# Fitting a nanobody to a MaoC family dehydratase

How does a nanobody grip a surface that is part polar, part greasy? This site, on a MaoC family dehydratase from Pseudorhodobacter sp., has strands carrying charges and amides beside loops rich in proline. Polar groups need partners when they lose their water, while proline rings offer nonpolar contact. Every structure and outcome here is computed, and none is measured.

Target: MTRLLPPGLHLYDALQPGDYFDTNTAQITAAMIRTFADLTGDRFDIHISDEGAQAHGFPAQVAHGLLVLSVIEGLKASAPVQLNSFASLGWTWQFMRPVLAGDTVQCRIALLNKRRAGPMSGLLTLQVTARNQHGHTVQQGETRLMVHGAVAGALMPATAFNV

Starting nanobody: QVQLVESGGGLVQPGGSLRLSCAASGFRIKDYQLYWVRQAPGKGPEWLSHMSGFGGDAKYTDSVKGRFTISRDNAKNTLYLQMNSLKPDDTAVYYCVAARGGRSVKAYWGQGTQVTVSS

Modelled complex:
Amino acid sequence: MTRLLPPGLHLYDALQPGDYFDTNTAQITAAMIRTFADLTGDRFDIHISDEGAQAHGFPAQVAHGLLVLSVIEGLKASAPVQLNSFASLGWTWQFMRPVLAGDTVQCRIALLNKRRAGPMSGLLTLQVTARNQHGHTVQQGETRLMVHGAVAGALMPATAFNV
Amino acid sequence: QVQLVESGGGLVQPGGSLRLSCAASGFRIKDYQLYWVRQAPGKGPEWLSHMSGFGGDAKYTDSVKGRFTISRDNAKNTLYLQMNSLKPDDTAVYYCVAARGGRSVKAYWGQGTQVTVSS
């Protein structure tokens, strides 16, 4: 059974397998790629310029796979649906298609499985699928999170969300 | 300044159709995830339909799938809900919602429009 999670905070007890939400969109810019190359030291030719990418058979400058995953973590953290996680336990992740400078990405996040970890905490296994502006899956995998178990009152439409 | 305004509700016979509109002002709907939500008397809100950003198709709850269609016109900054094959159980106040994440969740709600399906 698949259920769209409404915007707001959802704690462990309010969640069930098959619940899903989408993140905001994010554009991957040439400036971001340059910054990531400088930060990490990964300056392989495909990340540096269109010419370097084209010499390796790509149509334009290619974002580092790990840059895109780092942006995906930010998209999850700032999503319209919040899970109130307090620890990340890792990722099992695959790079499916190149992400080019100028591409926009968005993720669908679905709850695969939950397990109580204590009276006030739980473990979630989330499936994460990142797509580009053309609807192609560019990256995908799973992440595991520790979340708080208190029941949230933030599911109602009214003025529960403040700006 | 920020506003969502629903229109198109009313009384309709079972099997009939209505088209709801939701006009947005003060922000651009293209940057938001869009929803239709209904609330029947004595019941909790039901999140019926969702349009995500690019690459995401519209999604529907099972109770309305095949009968209701969400759509948007970004140029008119307007969201729509086409409702066909209406049933008495569809009687509710219908709300449009626009939401996006960030430092905090931003969610804007319309005032609601009444839909009554009765013989």

Numbering runs sequentially along each chain, without an antibody scheme. Edits always belong to the nanobody, and each round begins from the parent, our best design so far.

## Round 1

We begin with F54->W and G101->L. F54, in CDR2, lies against a target patch including T25, Q106 and Q133, while the backbone of G101, in CDR3, hydrogen-bonds to target N24.

The predicted loss is large, and the model finds no reliable docking. Either larger side chain could crowd its site.

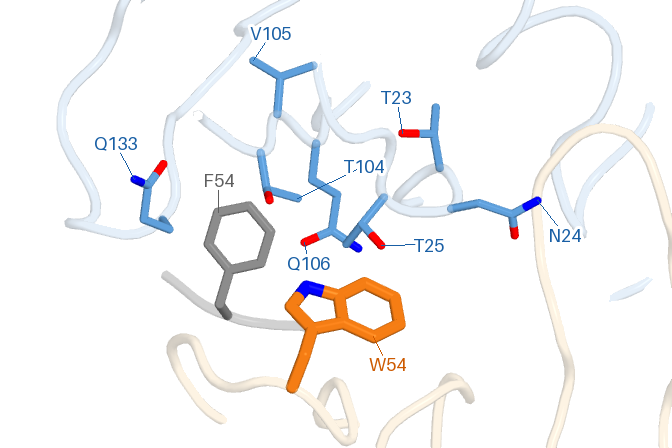
F54->W overlaid on the parent's pose near target T25, Q106 and Q133, with the old side chain gray, the new orange and target residues blue. These views use one predicted model apiece and draw its polar contacts as dashes; the text counts only contacts that most of the models share.

## Round 2

Next come K59->Y, R100->S, G101->D and V105->T. K59, in CDR2, touches target Y20 near the like-charged R108. In CDR3, R100 grazes the target, G101 bonds to its N24, and V105 rests on its P80.

By the model, this variant is far less likely to bind, and its placement is uncertain. Threonine may suit a proline ring poorly, but four edits share the blame.

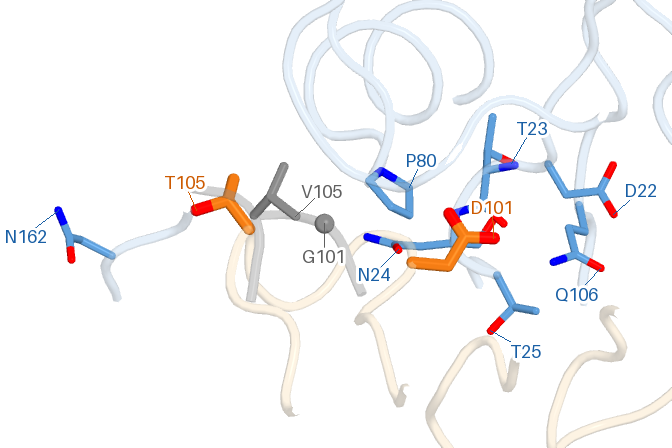
V105->T and G101->D overlaid on the parent's pose near target N24 and P80.

## Round 3

Now take F54->L and V105->I, at the residues covering the target's Q106 patch and P80.

The score is essentially level, so the parent stays. L54 keeps most of the patch and adds a backbone hydrogen bond to target Q106, while I105 also reaches target G8. The edits could be individually neutral or could cancel.

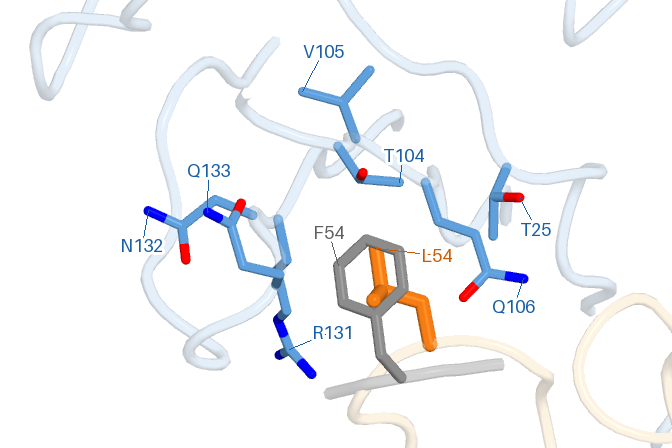
F54->L beside target T25, Q106 and Q133.

## Round 4

R100->T and S104->G change two CDR3 residues that only brush the target, R100 at N24 and P80, S104 at N162 and V163.

We expect a much weaker binder, with no dependable pose. Such light contacts don't explain this; perhaps the loop's shape changes.

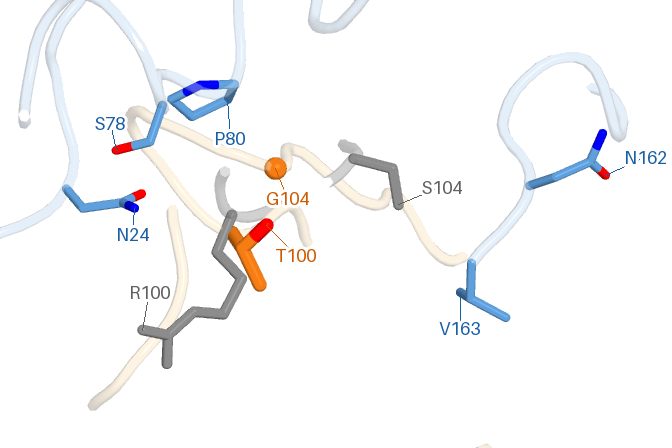
S104->G and R100->T overlaid on the parent's pose near target N24, P80 and N162.

## Round 5

Here we combine F54->Y, R100->M, G101->T and A107->G. F54 and G101 engage target Q106 and N24, respectively; R100 and A107 hardly touch the target.

The result is far inferior by the score, and docking is unresolved. Moving a glycine from one CDR3 position to another may distort the loop.

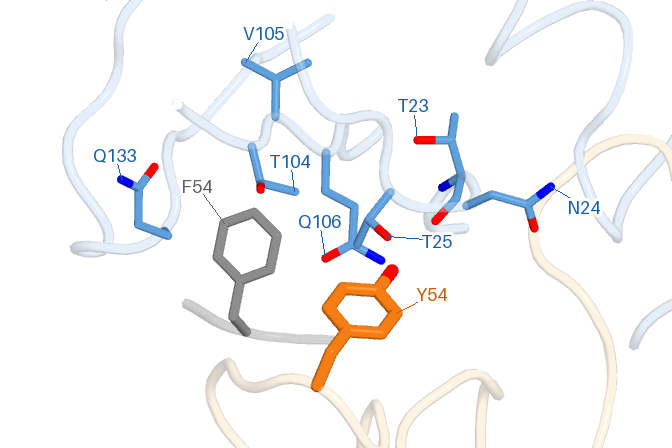
F54->Y overlaid on the parent's pose near target T25 and Q106.

## Round 6

Consider Q33->T with G102->S. Q33, in CDR1, hydrogen-bonds to the backbone of target D22 and T23. G102, in CDR3, bonds backbone to backbone with target S78.

A large predicted loss follows, without a credible complex. Threonine may be too short to replace glutamine, or serine may disturb the close backbone approach.

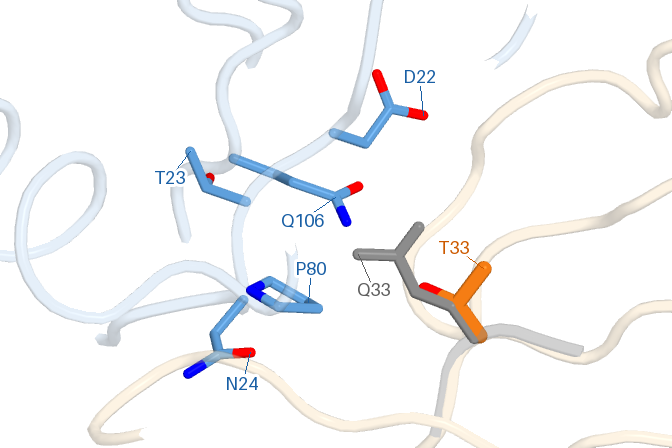
Q33->T overlaid on the parent's pose near target D22 and T23.

## Round 7

The edits are S52->V, K59->D, R100->H and G102->T. S52, in CDR2, touches target D22, and K59 sits near target R108. R100 skims the surface, and G102 bonds to target S78.

This design is inferior by the score. D59 forms a salt bridge with target R108 and a hydrogen bond to Y20, but approaches the negative D22. V52 adds target Q106, and H100 remains peripheral. The backbone bonds to target S78 and N24 both disappear, plausibly outweighing the new contacts.

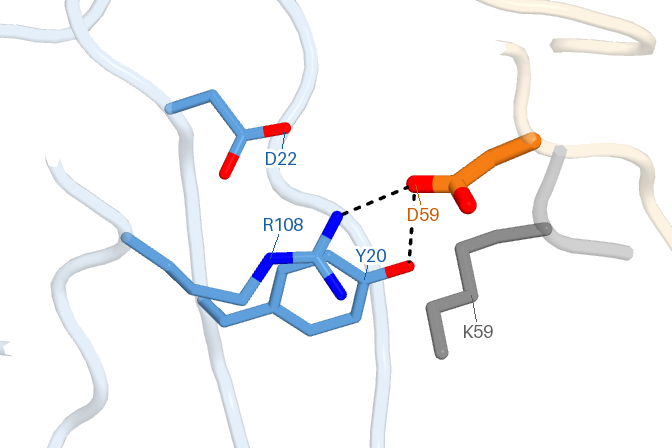
K59->D among target Y20, D22 and R108.

## Round 8

We try S52->A, F54->I, G55->R and R100->K. S52 and F54 lie on the target's strands, while G55 and R100 make little or no contact.

Binding looks far less likely by the model, which settles on no convincing pose. One possibility is that the new arginine repels target R108 or R131.

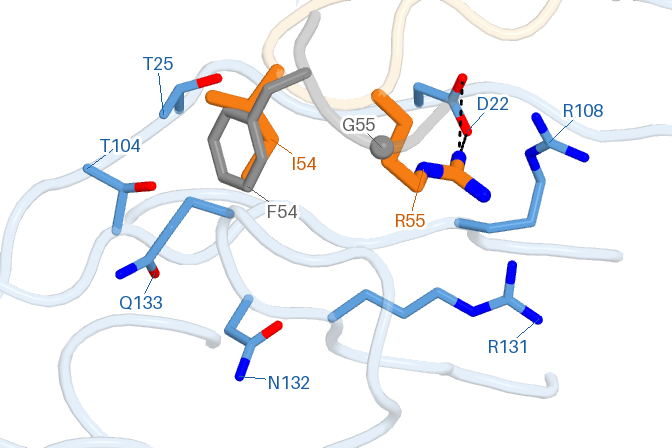
F54->I and G55->R with target T25, R108 and R131.

## Round 9

Now come S52->E, R100->G, G101->V and V105->W. The old residues meet the target at D22, lightly around N24, at N24 itself and at P80, respectively.

The variant is expected to be a far weaker binder, with no trustworthy placement. Glutamate could repel target D22, and the bulkier CDR3 residues may not fit.

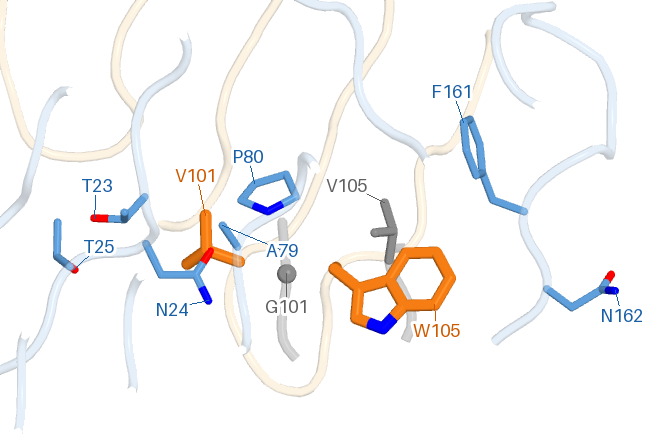
V105->W and G101->V overlaid on the parent's pose near target N24 and P80.

## Round 10

This round brings F54->N, G55->R, R100->M and G101->S. F54 covers target Q106 and G101 bonds to target N24; the other two scarcely participate.

The model predicts a heavy loss and cannot place the nanobody reliably. Asparagine gives up nonpolar surface, though replacing either glycine might matter as much.

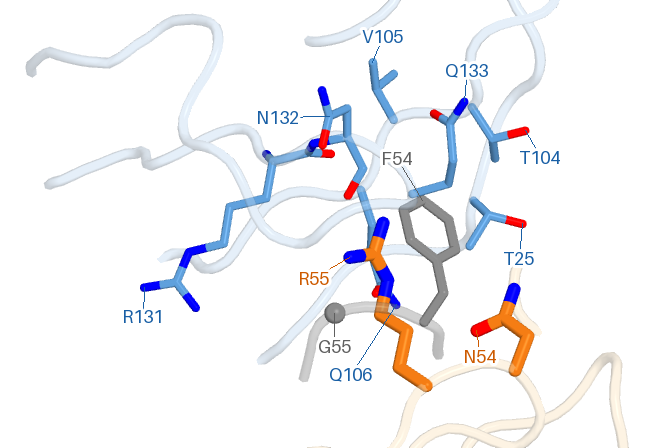
F54->N and G55->R overlaid on the parent's pose near target Q106, R131 and Q133.

## Round 11

G55->Y and G102->Y put rings on two glycines, the first without steady contact, the second bonded to target S78.

By the score, the pair is greatly inferior, leaving the pose in doubt. Glycine permits turns and close approaches that tyrosine may prevent.

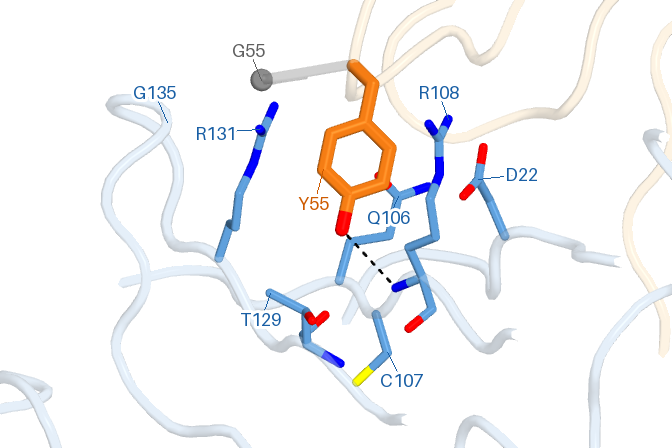
G55->Y with target Q106, R108 and R131.

## Round 12

We pair F54->L, on the target's Q106 patch, with K106->D, at a CDR3 lysine that just grazes target V163.

This is a large predicted loss, with no secure docking. Leucine was tolerated in round 3, so suspicion falls on the charge reversal, although that round also included V105->I.

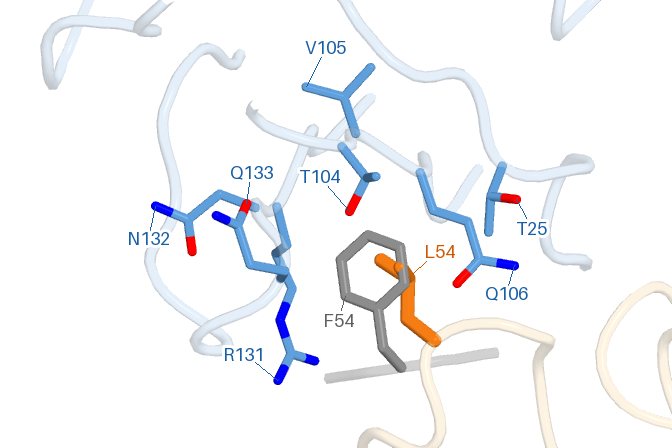
F54->L near target T25, Q106 and Q133.

## Round 13

A99->M lengthens a CDR3 residue that sits against target P7.

The model makes binding much less likely and offers no firm pose. Here one edit is responsible, suggesting that there is too little room for methionine.

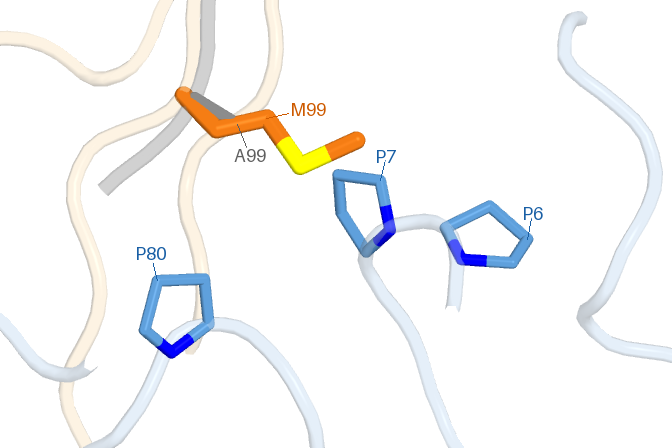
A99->M overlaid on the parent's pose near target P6, P7 and P80.

## Round 14

V105->I adds one carbon to the side chain resting on target P80.

We get a predicted gain, and a new parent. I105 keeps target P80 and reaches G8 and Q82, probably filling spare space. In hindsight, F54->L may have offset this benefit in round 3.

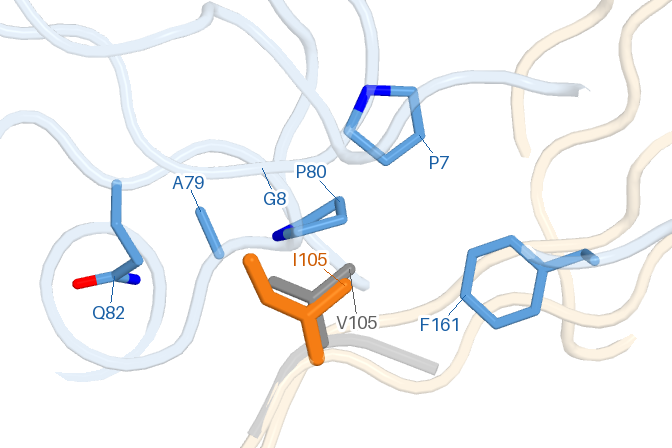
V105->I beside target G8, P80 and Q82.

## Round 15

Next are F54->Y, K59->R, G101->P and I105->F. The old residues contact target Q106, Y20, N24 and P80, respectively.

Expect a much weaker binder, for which no pose is convincing. Proline lacks a backbone NH and restricts the loop, while phenylalanine may overfill the space by target P80.

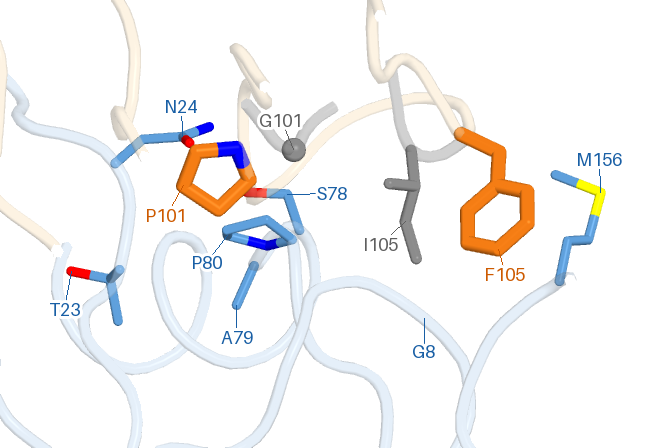
I105->F and G101->P overlaid on the parent's pose near target N24 and P80.

## Round 16

We make S104->T and I105->L. S104 has no lasting contact in this parent, and I105 touches target G8, P80 and Q82.

The variant is superior by the score, so both edits carry forward. T104 stays clear of the target, while L105 spans its P7 and P80. CDR2 also shifts: S52 and F54 gain backbone bonds to target Q106, and F54 trades target T25, T104 and V105 for contacts including D22. Leucine may fit the prolines better, but its effect isn't isolated.

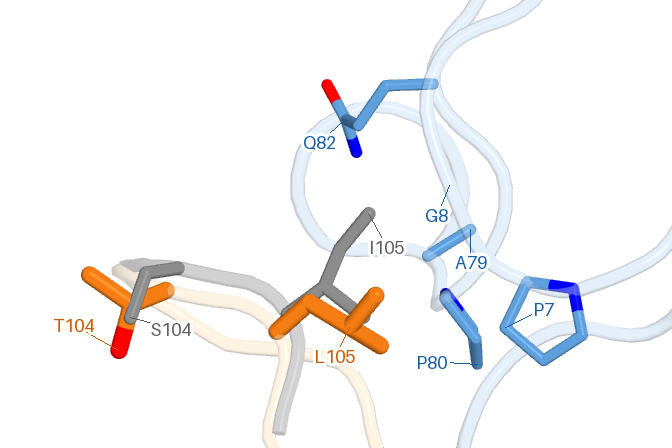
I105->L and S104->T with target P7, G8 and P80.

## Round 17

S52->N, G53->N, F54->L and K59->M all fall in CDR2. S52 hydrogen-bonds to target D22 and Q106. G53 brushes that Q106, F54 lies across it, and K59 remains near target R108.

By the model, this design is more likely to bind, and we keep all four edits. N52 retains the bond to target D22, N53 bonds to Q106, and L54 covers T25, Q106 and Q133. M59 lies on target L4 and Y20, and the nanobody's H50 gains a bond to that tyrosine. Polar pairing and relief of charge repulsion probably help, though no single edit can be credited.

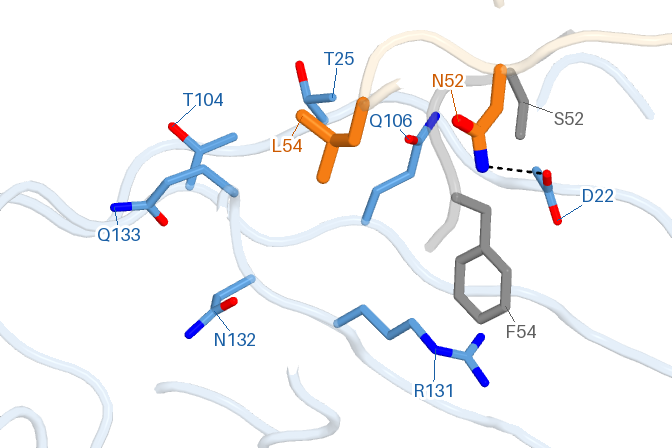
F54->L and S52->N near target D22, T25 and Q106, with the old binder overlaid on the new pose.

## What this target wants

The round 17 design is the best overall, far superior to the start by the score, with a confidently predicted interface.

Final nanobody: QVQLVESGGGLVQPGGSLRLSCAASGFRIKDYQLYWVRQAPGKGPEWLSHMNNLGGDAMYTDSVKGRFTISRDNAKNTLYLQMNSLKPDDTAVYYCVAARGGRTLKAYWGQGTQVTVSS

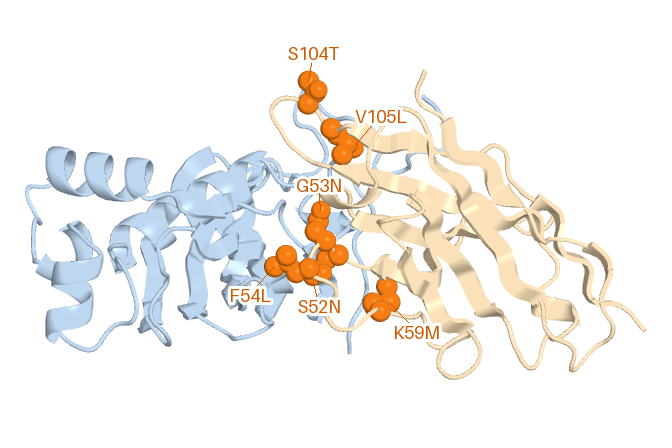
The final complex, target pale blue and binder pale orange, with side chains that differ from the start as orange spheres.

On the target's loops, the predictions favor fitted nonpolar contact: the nanobody's Y35 and W47 around target P7, a small A99, and isoleucine or leucine at 105 against target P80. Framework P45 and W109 add packing on target F161.

Along the strands, they favor neutral hydrogen-bonding side chains, with the nanobody's Q33, H50, N52 and N53 serving target Y20, D22, T23 and Q106. Beside these sit hydrophobic residues, leucine or phenylalanine at 54 and methionine at 59.

They also favor keeping the nanobody's G101 and G102, whose backbones bond to target N24 and S78. Extra bulk at 99 is the clearest thing to avoid. Replacing G55, R100 or K106, or putting an aromatic ring at 105, also accompanies predicted losses, but always alongside other edits, so those cautions are less certain.